Antibody Fv substitutions at a loop-rich surface of glutathione peroxidase

The surface of glutathione peroxidase covered by this antibody Fv consists largely of loops. It includes an arginine-bearing loop, a proline-rich patch beside a glutamate, and a partly hydrophobic stretch across neighboring strands and helices.

Target sequence: MNMSDTNEKPTLPDHLSGNPRSPHFVEECFNHRIGIRLNGKERTDVEEYCISEGWVKIPSPKALDRRGQPILITLKGTVEAFYI

Starting Fv: VH: EVQLVESGGGLVQPGGSLRLSCAASGFTLGNFGMNWVRQAPGKGLEWVGEIDDEDDVITTHYAESVKGRFTISRDDSKNSLYLQMNSLKTEDTAVYYCARLLTPYPGYPNPSVQADPWGQGTTVTVSS VL: DIVMTQTPLSLSVTPGQPASISCKSSQSLNGMFRGAWLNWVLQKPGQSPQRLIYEASNRFSGVPDRFSGSGSGTDFTLKISRVEAEDVGVYYCMQNFKGYTFGQGTKLEIK

Backbone model:
Amino acid sequence: MNMSDTNEKPTLPDHLSGNPRSPHFVEECFNHRIGIRLNGKERTDVEEYCISEGWVKIPSPKALDRRGQPILITLKGTVEAFYI
Amino acid sequence: EVQLVESGGGLVQPGGSLRLSCAASGFTLGNFGMNWVRQAPGKGLEWVGEIDDEDDVITTHYAESVKGRFTISRDDSKNSLYLQMNSLKTEDTAVYYCARLLTPYPGYPNPSVQADPWGQGTTVTVSS
Amino acid sequence: DIVMTQTPLSLSVTPGQPASISCKSSQSLNGMFRGAWLNWVLQKPGQSPQRLIYEASNRFSGVPDRFSGSGSGTDFTLKISRVEAEDVGVYYCMQNFKGYTFGQGTKLEIK
Repeated sequence: MNMSDTNEKPTLPDHLSGNPRSPHFVEECFNHRIGIRLNGKERTDVEEYCISEGWVKIPSPKALDRRGQPILITLKGTVEAFYI
Repeated sequence: EVQLVESGGGLVQPGGSLRLSCAASGFTLGNFGMNWVRQAPGKGLEWVGEIDDEDDVITTHYAESVKGRFTISRDDSKNSLYLQMNSLKTEDTAVYYCARLLTPYPGYPNPSVQADPWGQGTTVTVSS
Repeated sequence: DIVMTQTPLSLSVTPGQPASISCKSSQSLNGMFRGAWLNWVLQKPGQSPQRLIYEASNRFSGVPDRFSGSGSGTDFTLKISRVEAEDVGVYYCMQNFKGYTFGQGTKLEIK
């Protein structure tokens, strides 16, 4: 790794989570802004994605957990991830 | 109305023990991560520890300065949070607050989750 | 441990004038597609602390819109567009990325 490239954007992984406690959390990716498209449409509410399995997780518009926080629901489709 | 009320503070000698209580009303305490935060006289805020229940597993975490000496617990039947403090030191002198520090999810209409209750605090003085 | 460093530690402001407080973290606090794991807390004289801002820029309900948070990564700012007498107190930044850590606090006074 070239240490002089401190602003280098890592390749976005196949599976990425925004939850720091997830094994799919990759801290270096979040030094940059990340965009997600599902079936060609940009989404701003994605909490986790997997390109190879073809899904994103978003907060439910209706269902809440015991804390009053939205339950994450899975939407299937073609996933694209990119740096903004 | 969401409310937290601490009690149990007092004067104690170094090496002593004290148990603080925090009574919750307006929400079910066991559904949330709950925290103790302290403030020494003339100093800033310092996090003490957290108790949480995720997927029916109760976990606790503590600041290094209190680990092994303090224990956080709760009693769901009394909707109360506790801090057992053992082997007290003079640097433990502080006002102790209990707090729910849940980060709201933007855009959700649940005012009780966006209320971030802190108690009024209870004073612990460790002095010989 | 993530260290939070605030500047200035004390601030004296004429009523109606703006105020700005800086907070720097020892590592990135960036969140997913939303704000960062950074909060602003106010402790008014004689009162318990209260959170004003979560995820770097989102105000809690009831917090006046003259308060605004900004920043990302390791650099964050709290601004008060027009300071009022009720704004006096000590302002803390607080990270909740890994555990909880407070900055040293910034005491805001009216000049």

All structures and effects described here are computed, and none is measured. Binder residues are labeled HC (heavy chain) or LC (light chain) and numbered sequentially along each chain; unlabeled residues belong to the target. Each step modifies the running best, initially the starting Fv.

Step 1, glutamate in place of HC Leu102 and leucine in place of HC Val113, deserves a look because it greatly improves predicted binding. HC Leu102 only rests against Gln69, whereas the glutamate hydrogen-bonds to it and forms a salt bridge with Arg67. HC Leu113 packs against Gln69, where the valine merely grazes Arg67. Charge pairing plausibly helps, although neither substitution is tested alone. Both are carried forward.

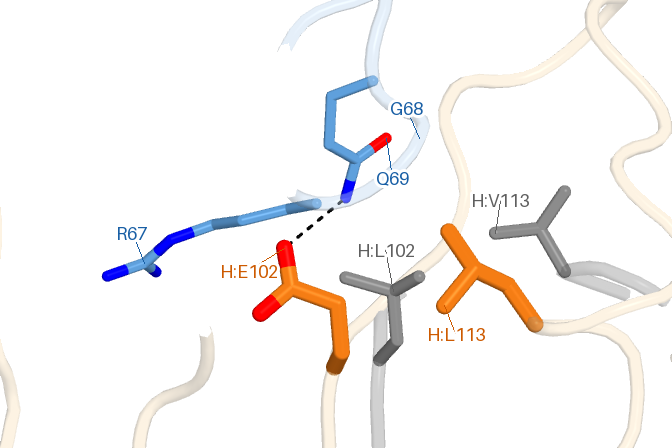
Glutamate in place of HC Leu102 and leucine in place of HC Val113, with old side chains gray, new ones orange, and target Arg67, Gly68 and Gln69 blue. These views use one predicted model apiece and draw its polar contacts as dashes; the text follows the consensus of the predictions, so the two can differ.

Step 2 puts glycine in place of HC Asn31 and leucine in place of HC Pro104. Against the running best, the predicted hold is much looser. Glycine keeps the backbone hydrogen bond to Arg67 but has no side chain to lay against Arg66. Leucine, like proline, only brushes Gln69, and HC Tyr105 loses its hydrogen bond to Glu47, perhaps because the proline shapes this loop.

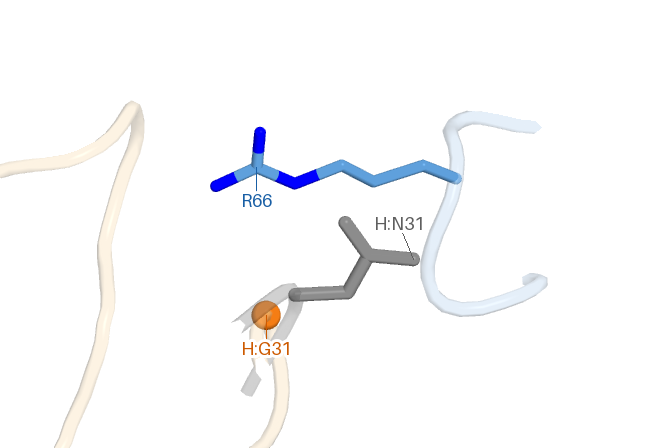
Glycine in place of HC Asn31, with target Arg66.

Step 3 places alanine at HC Asn31 and glutamate at HC Phe32. The prediction is a large loss of affinity. Alanine gives up the packing against Arg66, and glutamate hardly reaches Arg67, which the phenyl ring covers. An opposite charge nearby apparently does not make up for the lost packing.

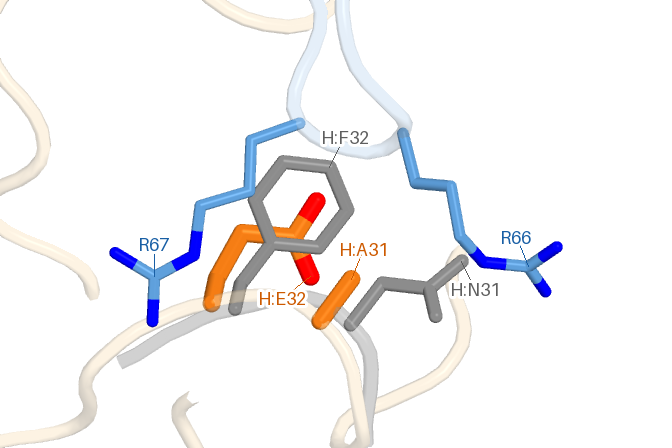
Alanine in place of HC Asn31 and glutamate in place of HC Phe32, with target Arg66 and Arg67.

Step 4, methionine in place of HC Tyr108 and isoleucine in place of LC Met32, is of interest because it leaves predicted binding about the same. HC Met108 loses the hydrogen bonds to the Pro59 and Ser60 backbone but still lies against Pro59 and Pro70. Isoleucine surrenders most of a broad contact, while LC Phe33 picks up Leu16 and Gly18, possibly compensating. Neither substitution is kept.

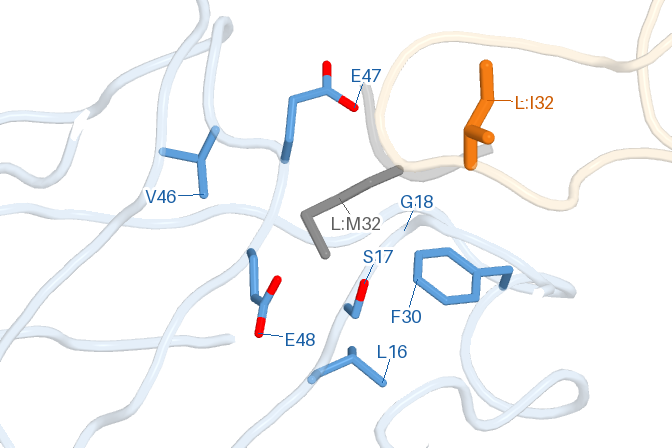
Isoleucine in place of LC Met32, with target Leu16, Gly18, Phe30 and Val46.

Step 5 puts glutamine in place of both HC Phe32 and HC Glu102, and leucine in place of LC Phe33. The modelled grip is far weaker than that of the running best. Arg67 loses both an aromatic neighbor and a salt bridge, which neutral glutamine cannot form. The leucine also leaves Ile34 and Ile36 for Asp45, Glu47 and Pro59, so the cause may be shared.

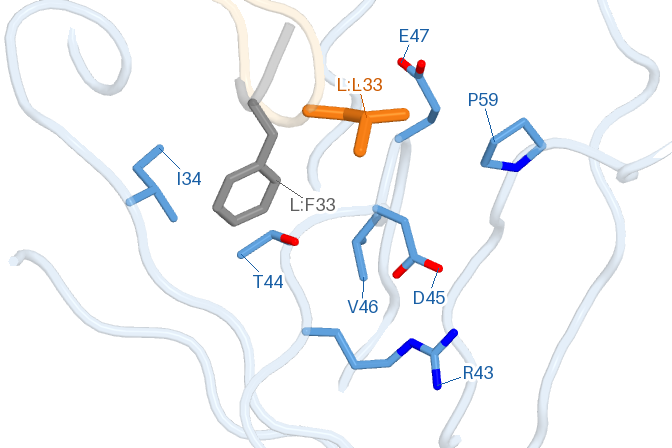
Leucine in place of LC Phe33, with target Ile34, Asp45, Glu47 and Pro59.

Step 6 has arginine in place of HC Phe32, histidine in place of HC Pro104 and leucine in place of HC Tyr105. Predicted affinity falls sharply. The arginine replaces ring packing with a positive charge near Arg66 and Arg67, and histidine only skims Gln69. Leucine loses the tyrosine's hydrogen bond to Glu47 and its fit against Pro59 and Pro70.

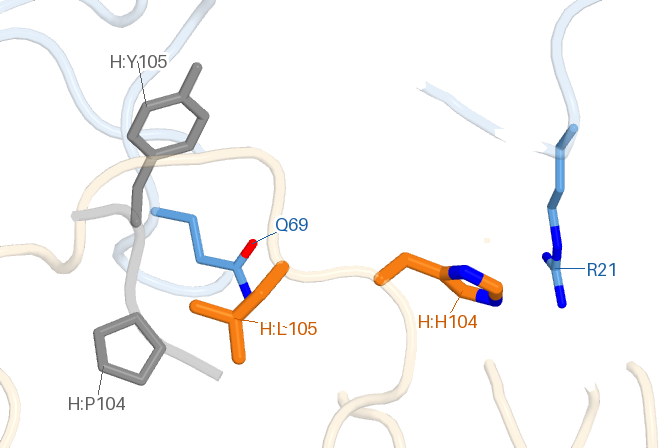
Leucine in place of HC Tyr105 and histidine in place of HC Pro104, with target Arg21 and Gln69 and the old binder overlaid on the new pose.

Step 7, arginine in place of HC Pro104 and lysine in place of LC Gln27, merits attention because it severely impairs predicted binding. Lysine turns a hydrogen bond with Glu27 into a salt bridge. However, the arginine sits near the like charge of Arg67, and HC Glu102 and HC Thr103 lose their hydrogen bonds to Gln69. Repulsion may add to the cost of removing proline.

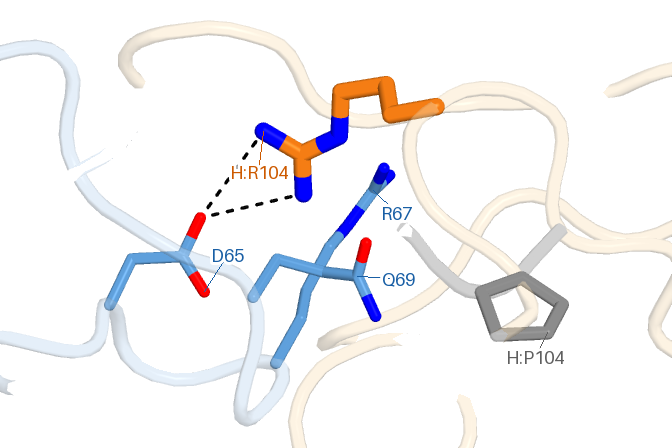
Arginine in place of HC Pro104, with target Asp65, Arg67 and Gln69 and the old binder overlaid on the new pose.

Step 8 puts glutamine in place of HC Tyr108 and leucine in place of LC Arg34. Compared with the running best, the expected hold is much looser. Glutamine retains Pro70 but lets go of Pro59, Ser60 and Pro61, suggesting that a polar amide covers prolines poorly. Leucine also removes a salt bridge to Glu47.

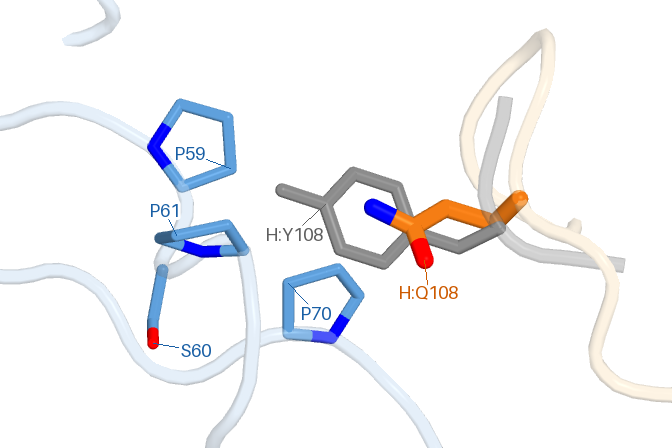
Glutamine in place of HC Tyr108, with target Pro59, Ser60, Pro61 and Pro70.

Step 9 has lysine in place of HC Phe32 and aspartate in place of HC Thr103. The computed outcome is a large loss of affinity. The original residues pack against Arg67 and bond through the backbone to Gln69, respectively. The variant cannot be placed reliably on the target, so its contacts offer no explanation.

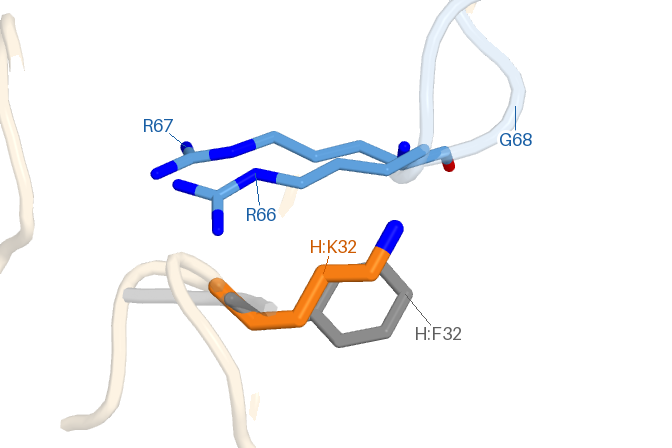
Lysine in place of HC Phe32, overlaid on the earlier pose, with target Arg66, Arg67 and Gly68.

Step 10, asparagine in place of both HC Thr103 and LC Tyr100, is worth noting because it improves predicted binding. HC Asn103 keeps the backbone hydrogen bond to Gln69, and LC position 100 has no stable target contact before or after, so direct contacts do not explain the gain. Elsewhere, HC Glu54 takes over from HC Glu50 in pairing with Arg21. This variant becomes the running best.

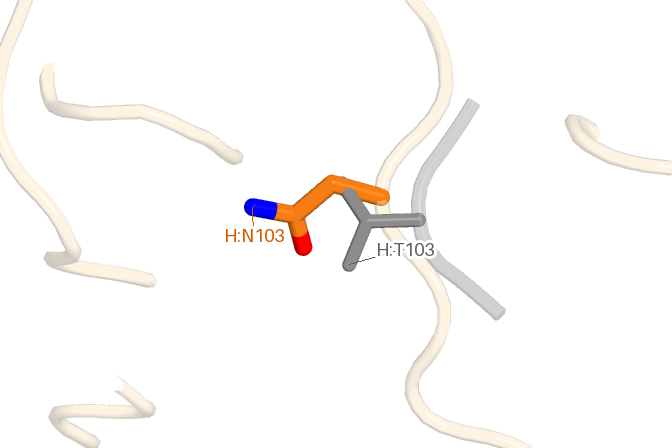
Asparagine in place of HC Thr103, with no target residue near enough to draw.

Step 11 puts glutamate in place of HC Asp52, methionine in place of HC Leu113 and tyrosine in place of LC Phe33. The predicted hold is far looser than that of the running best. The longer acid pairs with Arg21 instead of Arg67, and methionine contacts Gln69 instead of Gly68. Tyrosine trades broad packing around Leu16, Phe30 and Tyr49 for hydrogen bonds to the backbone of Ile34, Ile36 and Arg43. The whole pose shifts, obscuring individual effects.

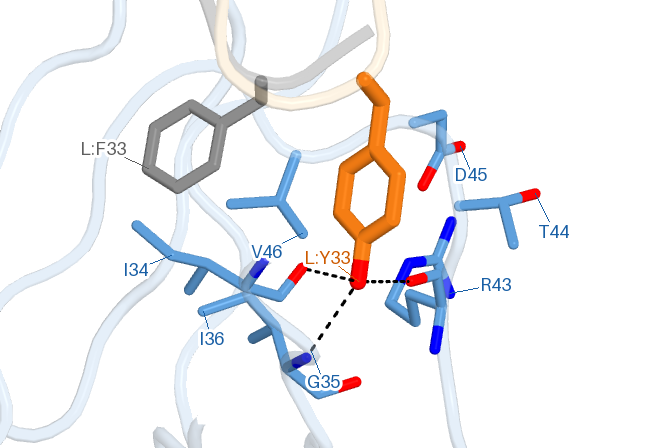
Tyrosine in place of LC Phe33, with target Ile34, Ile36, Arg43 and Thr44.

Step 12 has threonine in place of HC Asn103, glutamine in place of LC Gly31 and serine in place of LC Phe33. The prediction is a gain of affinity. The restored threonine keeps the backbone bond to Gln69, and glutamine only brushes Phe30. Serine leaves the ring's broad contact, settles against Thr44, Asp45 and Val46, and hydrogen-bonds to the Val46 backbone, which may suit a small polar side chain. All three are carried forward.

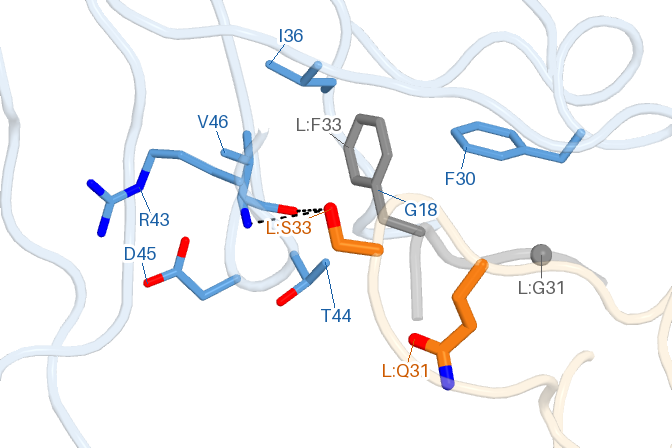
Serine in place of LC Phe33 and glutamine in place of LC Gly31, with target Phe30, Thr44, Asp45 and Val46.

Step 13, with tryptophan in place of HC Asp52, isoleucine in place of HC Tyr105 and valine in place of HC Tyr108, deserves a look because it greatly impairs predicted binding. It removes an acid that pairs with Arg67 and both rings covering Pro59 and Pro70. No dependable arrangement of the complex emerges, so the new contacts are unknown.

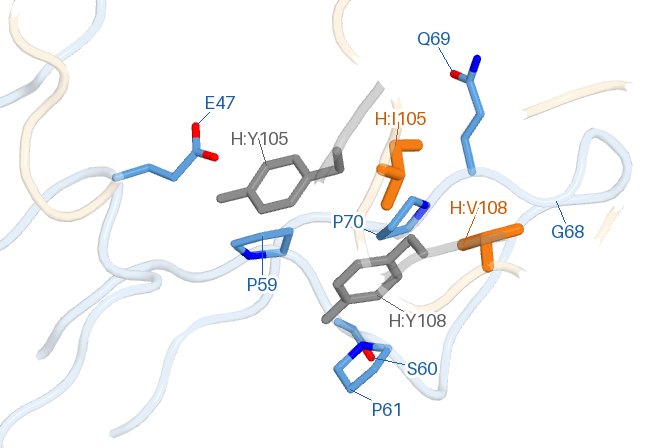
Isoleucine in place of HC Tyr105 and valine in place of HC Tyr108, with target Glu47, Pro59 and Pro70.

Step 14 puts tyrosine in place of LC Arg34 and leucine in place of both LC Trp37 and LC Phe97. Beside the running best, the modelled hold is much weaker. Tyrosine adds packing against Asp45 and Glu47, but LC Leu37 loses Pro20, and LC Leu97 keeps Pro20 without Phe25 or Glu27. Leucine seems too small to replace these rings.

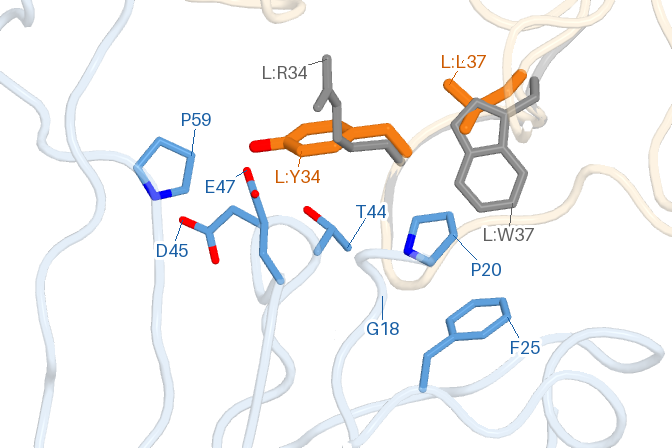
Tyrosine in place of LC Arg34 and leucine in place of LC Trp37, with target Pro20, Asp45 and Glu47.

Step 15 has alanine in place of HC Gly33 and serine in place of HC Asn110. Predicted affinity is essentially unchanged. Alanine, like glycine, scarcely meets Arg67, and serine preserves the hydrogen bond to the Gly68 backbone. The running best stands.

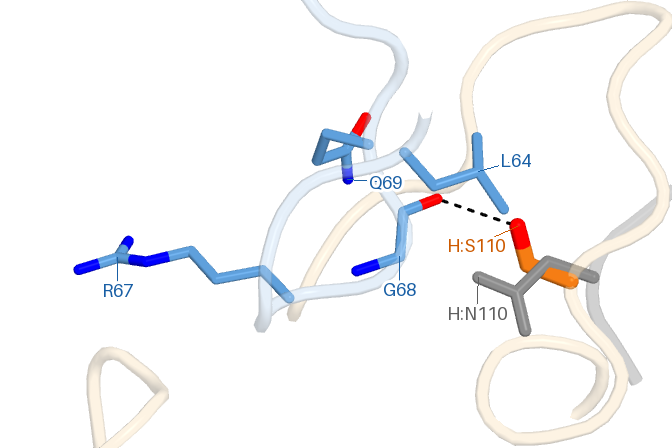
Serine in place of HC Asn110, with target Arg67, Gly68 and Gln69.

Step 16, with tyrosine in place of HC Asn31, asparagine in place of HC Asp53 and threonine in place of LC Ser28, is of interest because it impairs predicted binding. Each retains its main contacts, and threonine adds packing against Phe30 and Asn31, so the cause is unclear. Less negative charge near the arginines may matter, as may the lost bond from LC Asn30 to the His32 backbone.

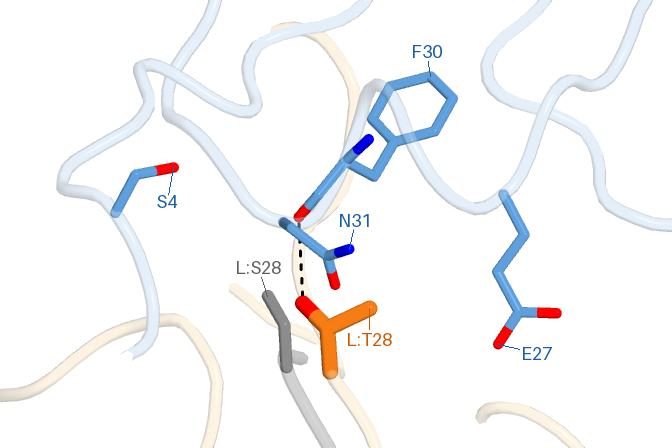
Threonine in place of LC Ser28, with target Phe30 and Asn31.

Step 17 puts histidine in place of both HC Tyr105 and LC Arg34, and leucine in place of LC Gln27. The expected hold is looser than that of the running best. HC His105 keeps the Glu47 hydrogen bond and the proline contacts, but the smaller ring no longer packs against Glu47. Both LC positions remain marginal contacts, though their effects cannot be separated out.

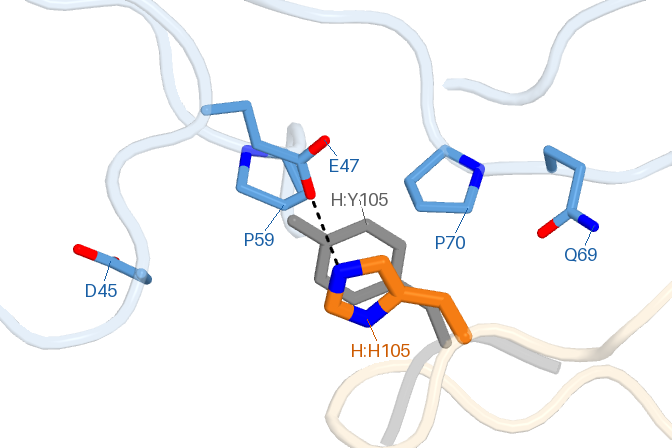
Histidine in place of HC Tyr105, with target Glu47, Pro59 and Pro70.

Step 18 has tyrosine in place of HC Gly33, valine in place of HC Tyr108 and glycine in place of HC Asn110. The prediction is a large loss of affinity. The new tyrosine gains packing against Arg67, but valine reaches only Pro70 and glycine loses the bond to Gly68. These losses apparently outweigh the added contact.

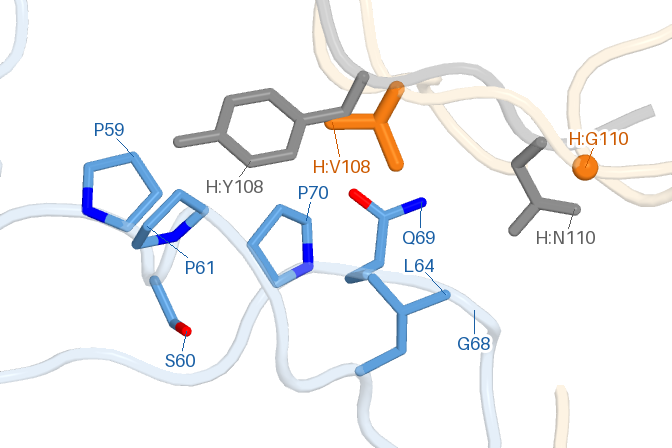
Valine in place of HC Tyr108 and glycine in place of HC Asn110, with target Pro59, Gly68 and Pro70.

The best design overall comes from step 12. It differs from the start by HC Glu102, HC Leu113, LC Gln31, LC Ser33 and LC Asn100, and is predicted to bind far better, with a confidently modelled interface.

Final Fv: VH: EVQLVESGGGLVQPGGSLRLSCAASGFTLGNFGMNWVRQAPGKGLEWVGEIDDEDDVITTHYAESVKGRFTISRDDSKNSLYLQMNSLKTEDTAVYYCARLETPYPGYPNPSLQADPWGQGTTVTVSS VL: DIVMTQTPLSLSVTPGQPASISCKSSQSLNQMSRGAWLNWVLQKPGQSPQRLIYEASNRFSGVPDRFSGSGSGTDFTLKISRVEAEDVGVYYCMQNFKGNTFGQGTKLEIK

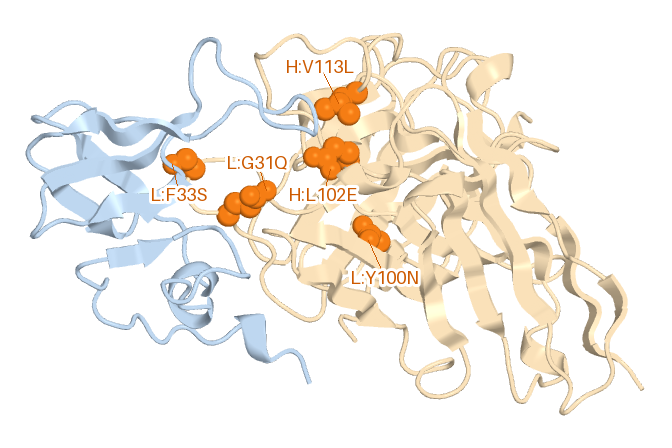
The final complex, with the target pale blue, the binder pale orange and side chains that differ from the start as orange spheres.

The predictions favor surrounding Arg67 with acids at HC 52 and HC 102 and an aromatic ring at HC 32, with HC Pro104 retained nearby. Over Pro59 and Pro70 they favor tyrosines at HC 105 and HC 108, which combine nonpolar cover with hydrogen bonds, although methionine appears tolerable at the latter. A small hydrogen-bonding residue suits HC 110. The favored light chain has large aromatics at LC 37 and LC 97 against Pro20, and serine at LC 33 beside the Val46 backbone.

Because the substitutions come in groups, these preferences are inferences. The predictions argue against positive charge near Arg67, very small residues at HC 31, and short aliphatic side chains in place of the rings that cover the target's prolines.